# Designing a minibinder for a Nonomuraea ArsR family regulator

The target is a DNA-binding transcriptional regulator of the ArsR family, from Nonomuraea.

Target sequence: MNTPANRPSTWTFLTHHARVLIAVARDPKARVRDLADRIGITQRGVQKILADLYQAGYLTPERVGRRNHYSLNLEGHFRYRTEAGLPVRLLIDIFVDRDTRSYRG

Starting binder: DDDEEELVALANRRARRFHRRFPEYELEDLEEQHFILAFAVANEVREEGGSSRRARRRAIRRARRDFDRFERRFERLEREQ

Predicted structure:
């Protein structure tokens, strides 16, 4: 029937941490189940990634009205030594549609 | 992973308790926020090493502290209206 053949073979350019950060930047109200479905990992996996991002200071849960909302710290730097001088905003700028933000202006 | 299960159970209990006080929030939203804090504590304790009884007590203490801080922040926002 359907197969898992559409998975990448051995590697991809982004970690799941990057994918979660990008997805939250697009939709700060996204629920764990929505993130898990979009990325194709378990809900427990998403929860652990969110905790890693929170612990490292890249996101903070907060309230907006009656819903949860993630506040992002995009001025935090990449963690590995080869890119540590750069803010993670650069990652978000590559993948998050600037035209959406421009239309608001 | 017994430490994770205990922290998740604590997070569930705290989320349900907070929801009874503030039913206008959705329980799922409260659970997600408490789970993030619980897993962050689990990560911290794991990174420090030690799978002893002392490490477990430390994890529970930190989780309660973080849940209290999180919940008080929301309580203040409600009162400021």
């Amino acid at each position: 029937m359907n197969t898992p053949a559409n998975r990448p073979s051995t590697w991809t350019f982004l970690t799941h941490h990057a994918r979660v950060l990008i997805a939250v930047a697009r939709d700060p109200k996204a629920r764990v189940r929505d993130l898990a479905d979009r990325i194709g990992i378990t809900q427990r996996g998403v929860q652990k990634i969110l905790a890693d991002l929170y612990q490292a200071g890249y996101l903070t849960p907060e309230r907006v009205g009656r819903r949860n909302h993630y506040s992002l710290n995009l001025e935090g730097h990449f963690r590995y030594r080869t890119e540590a001088g750069l803010p993670v905003r650069l990652l978000i700028d590559i993948f998050v549609d600037r035209d959406t933000r421009s239309y608001r202006g | 992973d017994d430490d994770e299960e205990e922290l998740v159970a604590l997070a569930n209990r705290r989320a349900r308790r907070f929801h009874r006080r503030f039913p206008e929030y959705e329980l799922e939203d409260l659970e997600e926020q408490h789970f993030i804090l619980a897993f962050a504590v689990a990560n911290e304790v794991r990174e420090e090493g030690g799978s002893s009884r002392r490490a477990r007590r430390r994890a529970i203490r930190r989780a309660r502290r973080d849940f209290d801080r999180f919940e008080r922040r929301f309580e203040r926002l409600e009162r400021e209206q």

Nothing here is measured in a lab: structures and outcomes alike are computed predictions.

1. Is predicted binding impaired by F35I/N43S? Not at all; it is enhanced, and this candidate becomes the incumbent, the design on which further swaps are made. Both positions lie in the binder's second helix. I35 rests against target Q47, as the larger phenylalanine does. S43 gives up the asparagine's hydrogen bond to target D52 and only grazes D52 and Q55, while binder Q33 loses its hydrogen bond to target N68. These contacts do not explain the gain, and neither swap can claim it alone.

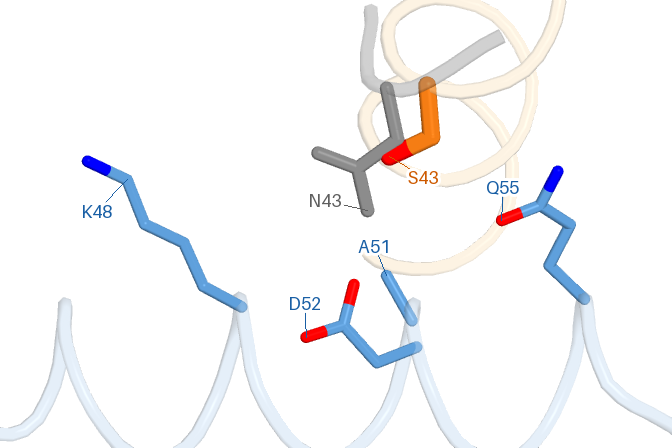
N43S is shown with the old side chain in gray, the new one in orange, and target K48, A51, D52 and Q55 in blue. These views use one predicted model apiece and draw its polar contacts as dashes; the text follows the consensus of the predictions, so the two can differ.

2. Does the L37F candidate retain less affinity than the incumbent? No, it is predicted to retain about the same, so L37 stays. Leucine and phenylalanine both lean from the second helix onto target Y54. Nearby, binder Q33 regains its hydrogen bond to target N68 and binder I36 reaches target P61, but binder L77 leaves target R63. Either hydrophobic side chain seems adequate beside the tyrosine.

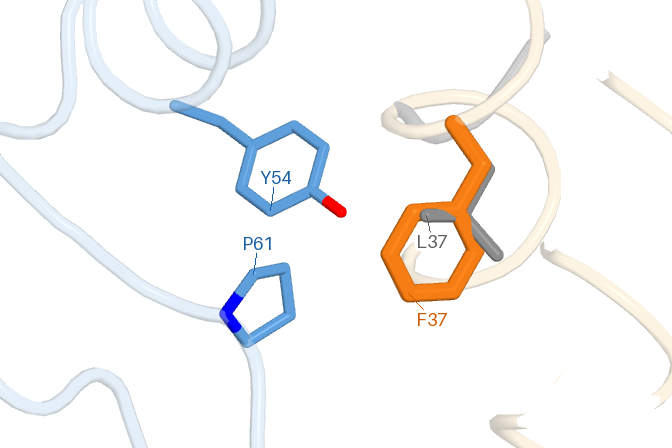
L37F is shown with target Y54 and P61.

3. Would F70L be expected to raise or lower binding relative to the incumbent? Neither; it would likely leave binding unchanged, and the swap is not kept. This position in the binder's third helix makes no lasting contact with the target as either residue, which probably explains why trading the ring for a smaller hydrophobic group matters so little.

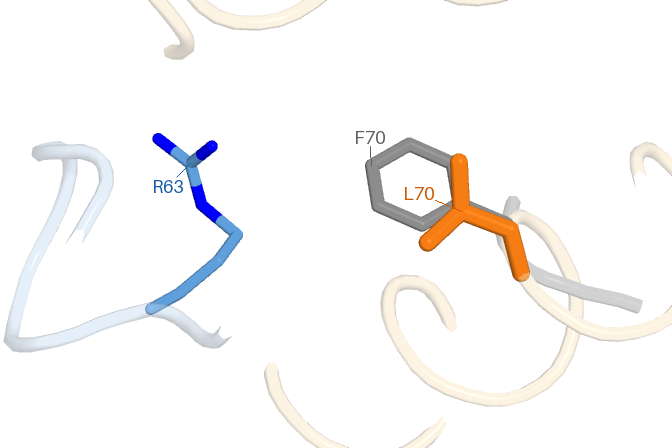
F70L is shown with target R63.

4. Would the Y25R candidate outcompete the incumbent for the target? Plausibly not; they look evenly matched in the prediction, and Y25 stays. In the loop before the binder's second helix, the tyrosine lies against target R66, whereas arginine donates a hydrogen bond to the backbone of target G65. Binder Q33 recovers its bond to target N68, and binder E32 slips off target R31. The gains and losses may simply cancel.

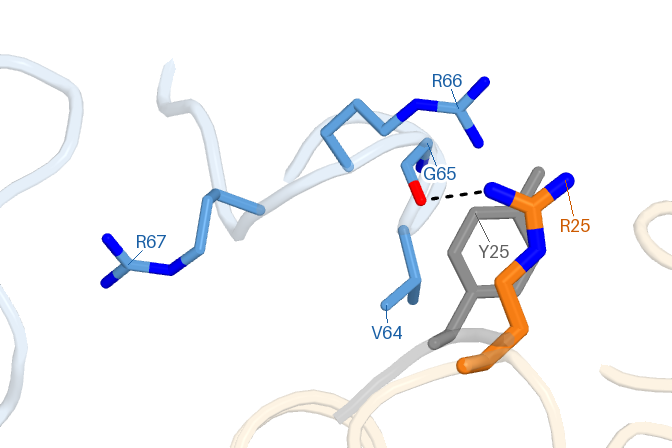
Y25R is shown with target V64, G65, R66 and R67.

5. Is modelled binding impaired by E24G? No, it is preserved, and the incumbent stands. This loop position only brushes target R66, with or without a side chain, so the glutamate probably contributes little. New hydrogen bonds appear from binder E32 to target N68 and Y70, and from binder Q33 to target R63, yet they bring no evident benefit.

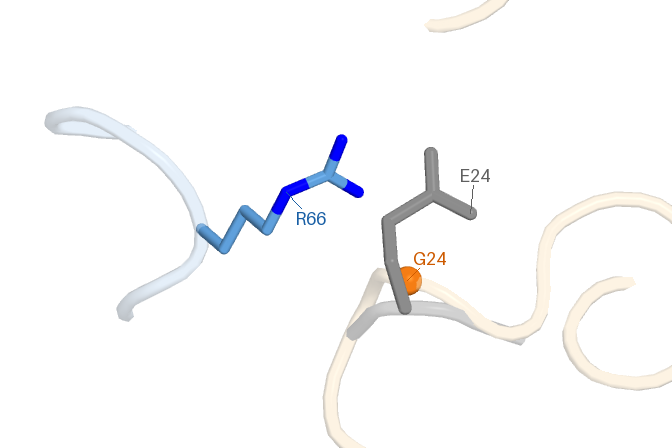
E24G is shown with target R66.

6. Does the I36W/S43H candidate retain less affinity than the incumbent? Yes, far less by prediction, and it is dropped. In the second helix, I36 nestles against target L50, Y54 and Y70. Tryptophan keeps L50 and Y70 but exchanges Y54 for target L59 and P61. H43 presses on target Q55, which the serine hardly reaches, and binder E32 loses its packing with target R31. The indole may be too bulky for this hydrophobic patch, though the histidine could share the blame.

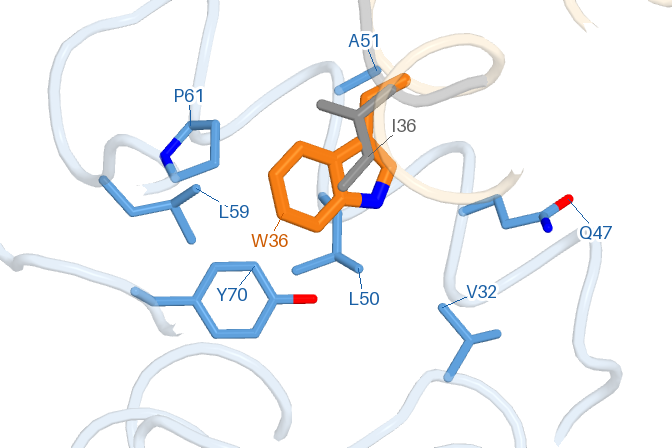
I36W is shown with target V32, Q47, L50, A51, L59, P61 and Y70.

7. Relative to the incumbent, would Q33I be expected to raise or lower binding? Raise it, most likely, and the swap is carried forward. Both side chains sit in the second helix against target P61 and N68, and the only change elsewhere is that binder L77 parts from target R63. With the partners unchanged, chemistry is the likely reason. The incumbent's glutamine holds a polar amide here without a hydrogen bond to N68, whereas isoleucine offers the proline ring a nonpolar surface that sheds water more cheaply.

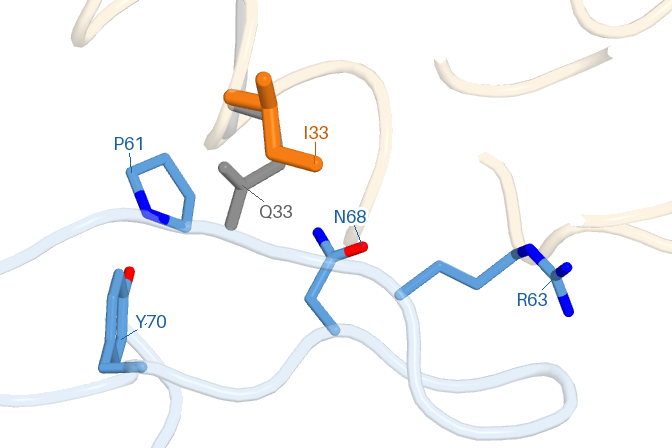
Q33I is shown with target P61, R63, N68 and Y70.

8. Would the Y25F/I33L/L77A candidate outcompete the incumbent? Yes, the prediction is that it would, and it takes over. In the loop, F25 lies against target R63 and R66, where the tyrosine reaches only R63. L33 adds target Y70 to P61 and N68. In the third helix, A77 keeps a backbone hydrogen bond to target R63 and also nestles against it. Binder F74 gains contacts with target E62 and R63, and binder E26 with target R67, although binder D29 loses a backbone hydrogen bond to target N68. The swaps seem to seat the binder more snugly along the target's strands, but their shares cannot be separated.

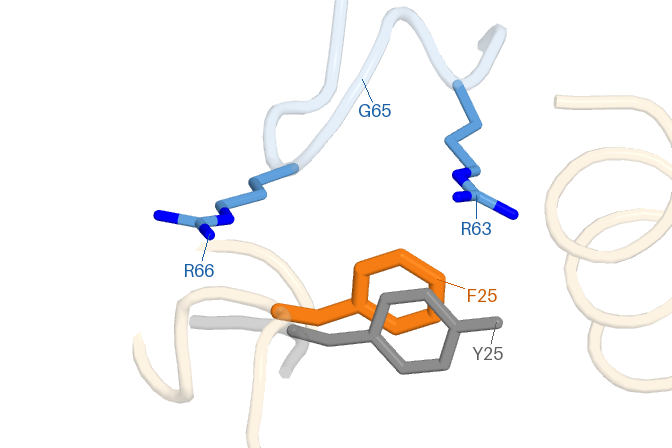
Y25F is shown with target R63, G65 and R66.

9. Is predicted binding impaired by E24R/A77L? Yes, it is, and neither swap is kept. Loop position 24 goes from grazing target R66 to grazing target R63. L77 still touches R63 but lacks the alanine's backbone hydrogen bond. Binder F25, L33 and I36 lose target R66, Y70 and A51 respectively, though binder D29 regains its backbone bond to target N68. The larger leucine may nudge the chains apart, or the added positive charge may be unwelcome among the target's arginines.

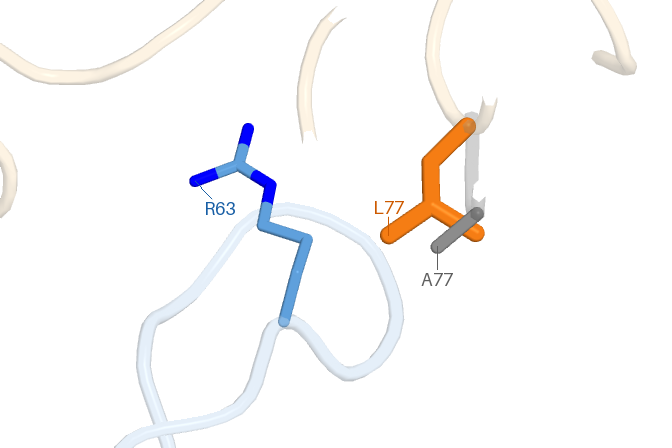
A77L is shown with target R63.

10. Does the E28Q/E78A candidate retain less affinity than the incumbent? Yes, its computed affinity is far lower, so both glutamates stay. E28, in the second helix, forms salt bridges with target R31 and R33, while neutral glutamine merely rests on R31. E78, in the third helix, lies against target R63, and alanine has no stable partner. Binder F25, E26 and D29 also lose packing around target R66 and R67. Removing acids opposite so basic a surface is the likely cost, though neither swap is tested alone.

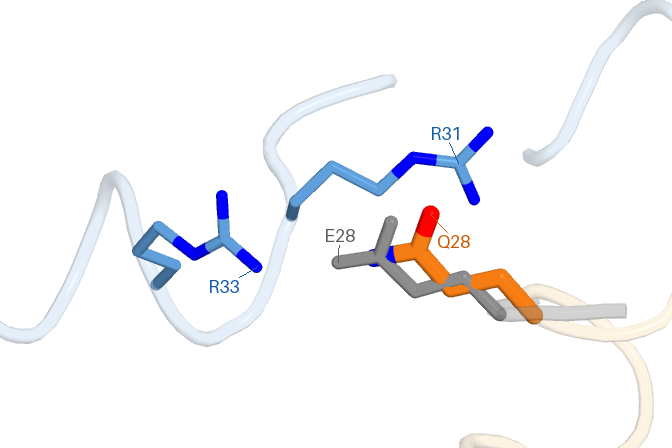
E28Q is shown with target R31 and R33.

11. Would F25D/D29Y/L33Y be expected to raise or lower binding? Lower it, most likely by a wide margin, and the incumbent holds. The candidate cannot be placed reliably on the target, so only the old contacts offer clues. F25 covers target R63 and R66, D29 in the second helix pairs with the charges of target R31 and R67, and L33 fits against target P61, N68 and Y70. Changing charge or bulk at all three sites plausibly removes too much support at once.

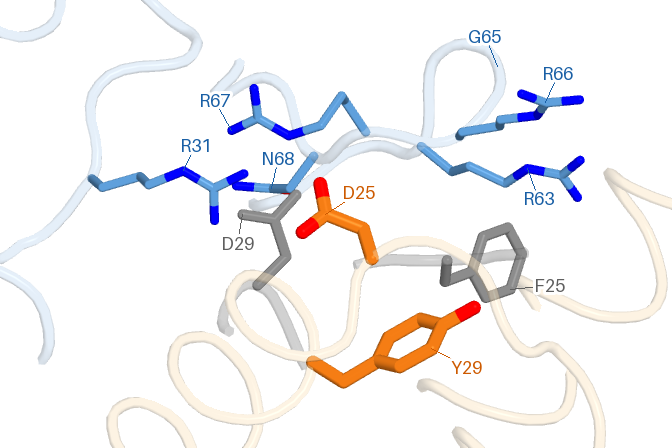
D29Y and F25D, with the candidate laid onto the incumbent's pose, are shown with target R31, R63, G65, R66, R67 and N68.

12. Would the E24K/E26Q/L33R candidate outcompete the incumbent? No, it is predicted to lose, and it is set aside. In the loop, K24 brings a positive charge close to target R66, and Q26 reduces a salt bridge with target R31 to a hydrogen bond while leaving target R67. R33 touches target P61 and bonds to its backbone, but gives up the leucine's contacts with target N68 and Y70. Each swap makes the binder more positive opposite an arginine-rich face, which probably accounts for some of the loss.

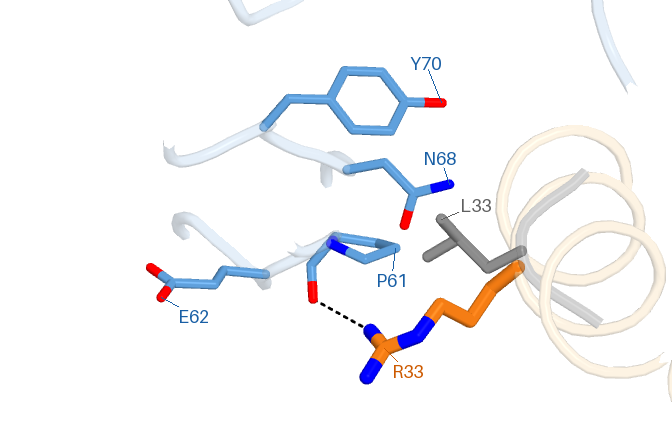
L33R is shown with target P61, E62, N68 and Y70.

13. Is modelled binding impaired by E32W/L33N? Yes, severely, and both swaps are discarded. E32, in the second helix, touches target R31 and V32 and accepts a hydrogen bond from the V32 backbone; tryptophan keeps only the packing against V32. N33 stays on target P61 and hydrogen bonds to target N68, but no longer reaches target Y70. That new bond apparently cannot make up for losing an acid and a hydrophobic side chain together.

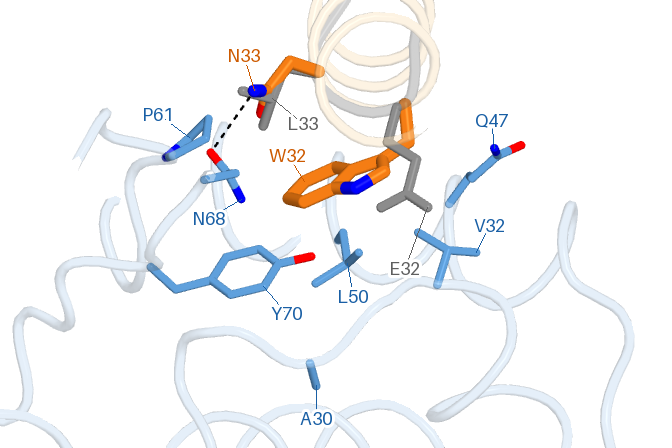
E32W and L33N are shown with target A30, V32, Q47, L50, P61, N68 and Y70.

14. Does the D29E/F39W/E47S candidate retain less affinity than the incumbent? Yes, it is predicted to retain far less, and it goes no further. All three swaps lie in the second helix. E29 keeps the aspartate's charge but pairs with target R63 instead of R31 and R67. W39 meets the same target residues as phenylalanine, namely R44, Q47 and K48, and S47 loses a faint contact with target Q55. Binder F25, E26 and I36 also shed contacts. The redirected salt bridge suggests that length matters at position 29, although the tryptophan's bulk may also contribute.

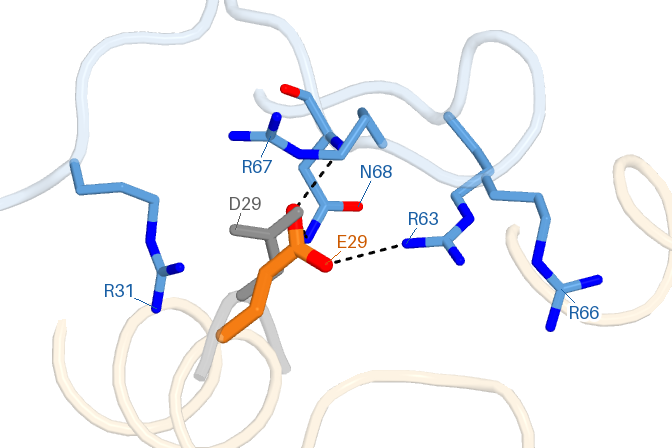
D29E is shown with target R31, R63, R66, R67 and N68.

15. Relative to the incumbent, would E32D be expected to raise or lower binding? Raise it, most likely, and this candidate becomes the incumbent. The shorter acid stays against target V32 but trades the bond to its backbone, and the contact with target R31, for a hydrogen bond to target Q47. Binder E26 gains a salt bridge with target R67, binder D29 loses one with target R31, and binder I36 shifts from target Y54 to Q47. The gain belongs to this single swap, perhaps because the shorter side chain lets the helix settle more comfortably.

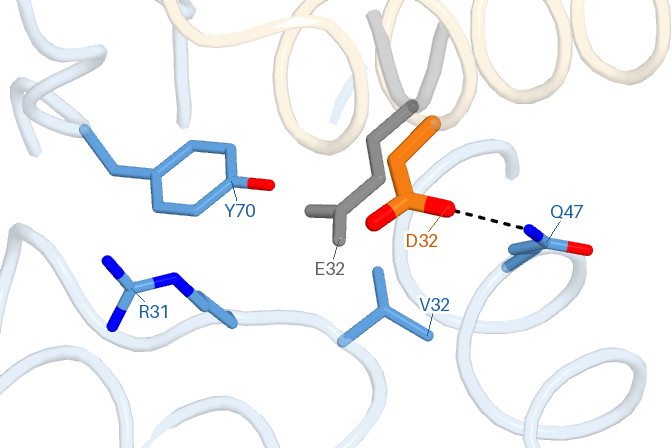
E32D is shown with target R31, V32, Q47 and Y70.

16. Would the F39L/R62Q candidate outcompete the incumbent? No, it would be expected to lose, so it is not kept. L39 holds on to target Q47 and K48 but misses target R44, which the phenylalanine reaches and binder V8 now touches. Binder E26 also comes away from target R67, and binder A77 from target R63. Position 62, in the third helix, has no lasting target contact either way. The lost ring is thus the likelier cause, though an indirect effect of R62Q remains possible.

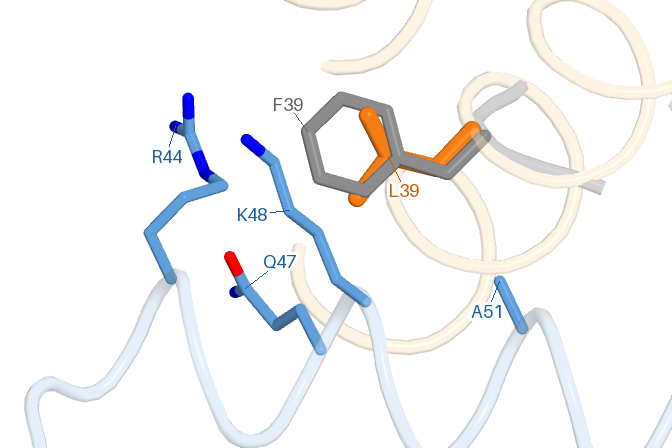
F39L is shown with target R44, Q47, K48 and A51.

17. Is predicted binding impaired by D2E? No, it is preserved, and D2 stays. At the start of the binder's first helix, neither acid engages the target consistently, so a swap that conserves the charge probably has little to disturb. A backbone hydrogen bond appears between binder F74 and target R63 without shifting the outcome.

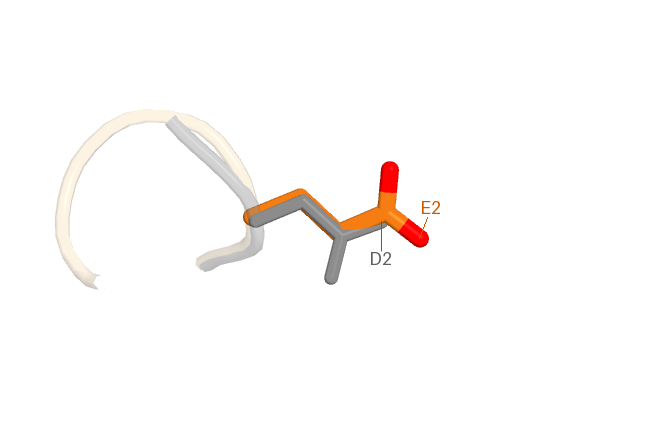
D2E is shown with no target residue near enough to be drawn.

18. Does the I36D candidate retain less affinity than the incumbent? Yes, far less by prediction, and I36 stays. In the incumbent, the isoleucine sits against target Q47, L50 and A51; with aspartate, no dependable bound arrangement emerges. This swap acts alone, so the position clearly matters. The likely reason is that it removes hydrophobic surface and puts a charge against leucine and alanine, which cannot replace the water that a carboxylate must shed.

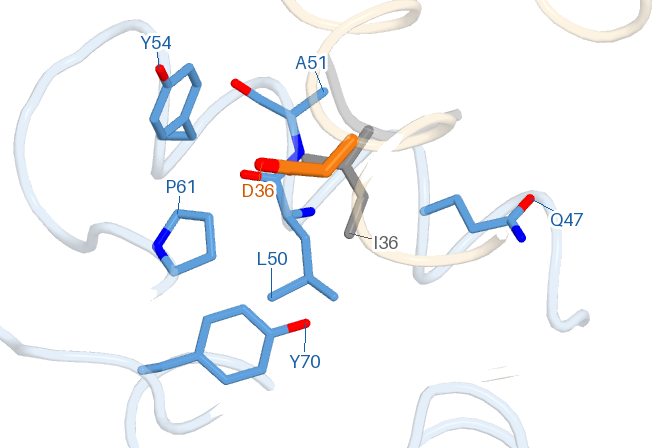
I36D, with the candidate laid onto the incumbent's pose, is shown with target Q47, L50, A51, Y54, P61 and Y70.

19. Would E24A/L33K/E44R be expected to raise or lower binding? Lower it, most likely, and the incumbent stands. Binder positions 24, in the loop, and 44, in the second helix, only skim target R66 and Q55 respectively, before and after. K33 keeps target P61 and Y70 but loses N68, and binder E26 and D29 both lose their salt bridges with target R67. A charge in place of leucine and a more positive binder overall are both plausible causes.

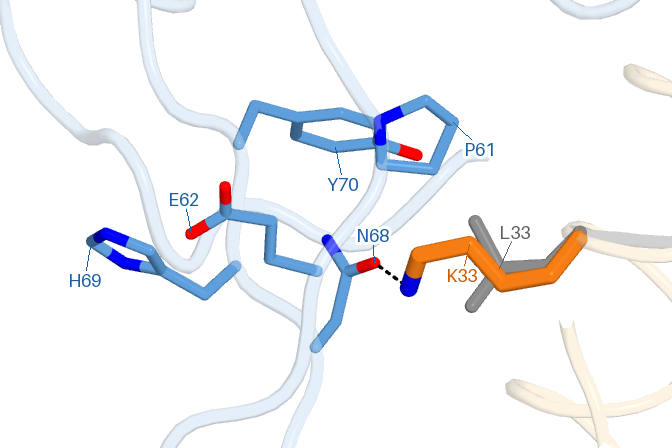
L33K is shown with target P61, E62, N68, H69 and Y70.

The best design overall is candidate 15, which carries Y25F/E32D/Q33L/F35I/N43S/L77A. It is predicted to bind far better than the starting design, and its interface is modelled with confidence.

Final binder: DDDEEELVALANRRARRFHRRFPEFELEDLEDLHIILAFAVASEVREEGGSSRRARRRAIRRARRDFDRFERRFERAEREQ

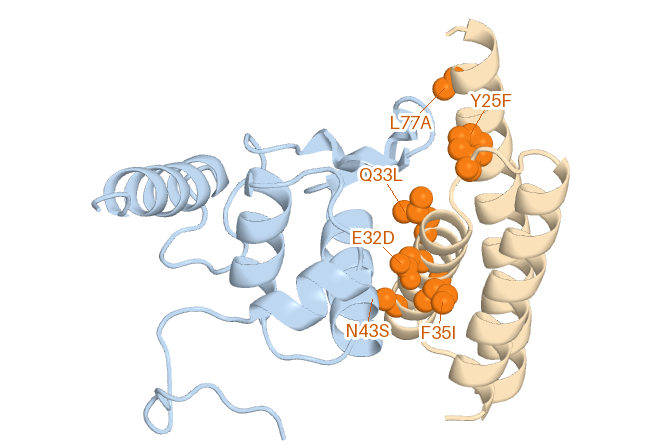
The whole final complex is shown with the target in pale blue, the binder in pale orange, and the side chains that differ from the start as orange spheres.

So what does this target want from a binder? The predictions favor a hydrophobic face on the second helix: leucine or isoleucine at 33 against target P61 and N68, isoleucine at 36 against target L50 and A51, and probably phenylalanine at 39 across target R44, Q47 and K48. Position 37 accepts leucine or phenylalanine beside target Y54.

Next to that face, they favor acids at binder 26, 28 and 29, paired with target R31, R33 and R67, and aspartate over glutamate at 32, bonded to target Q47. Binder F25, F74, A77 and E78 gather around target R63. Apart from position 32, the support for these choices comes from contacts and combined swaps, so it is less certain.

The predictions argue most directly against aspartate at 36. More tentatively, they disfavor polar or charged residues at 33, tryptophan at 32, 36 or 39, a longer side chain at 29, and any combination that strips away the acids paired with the target's arginines.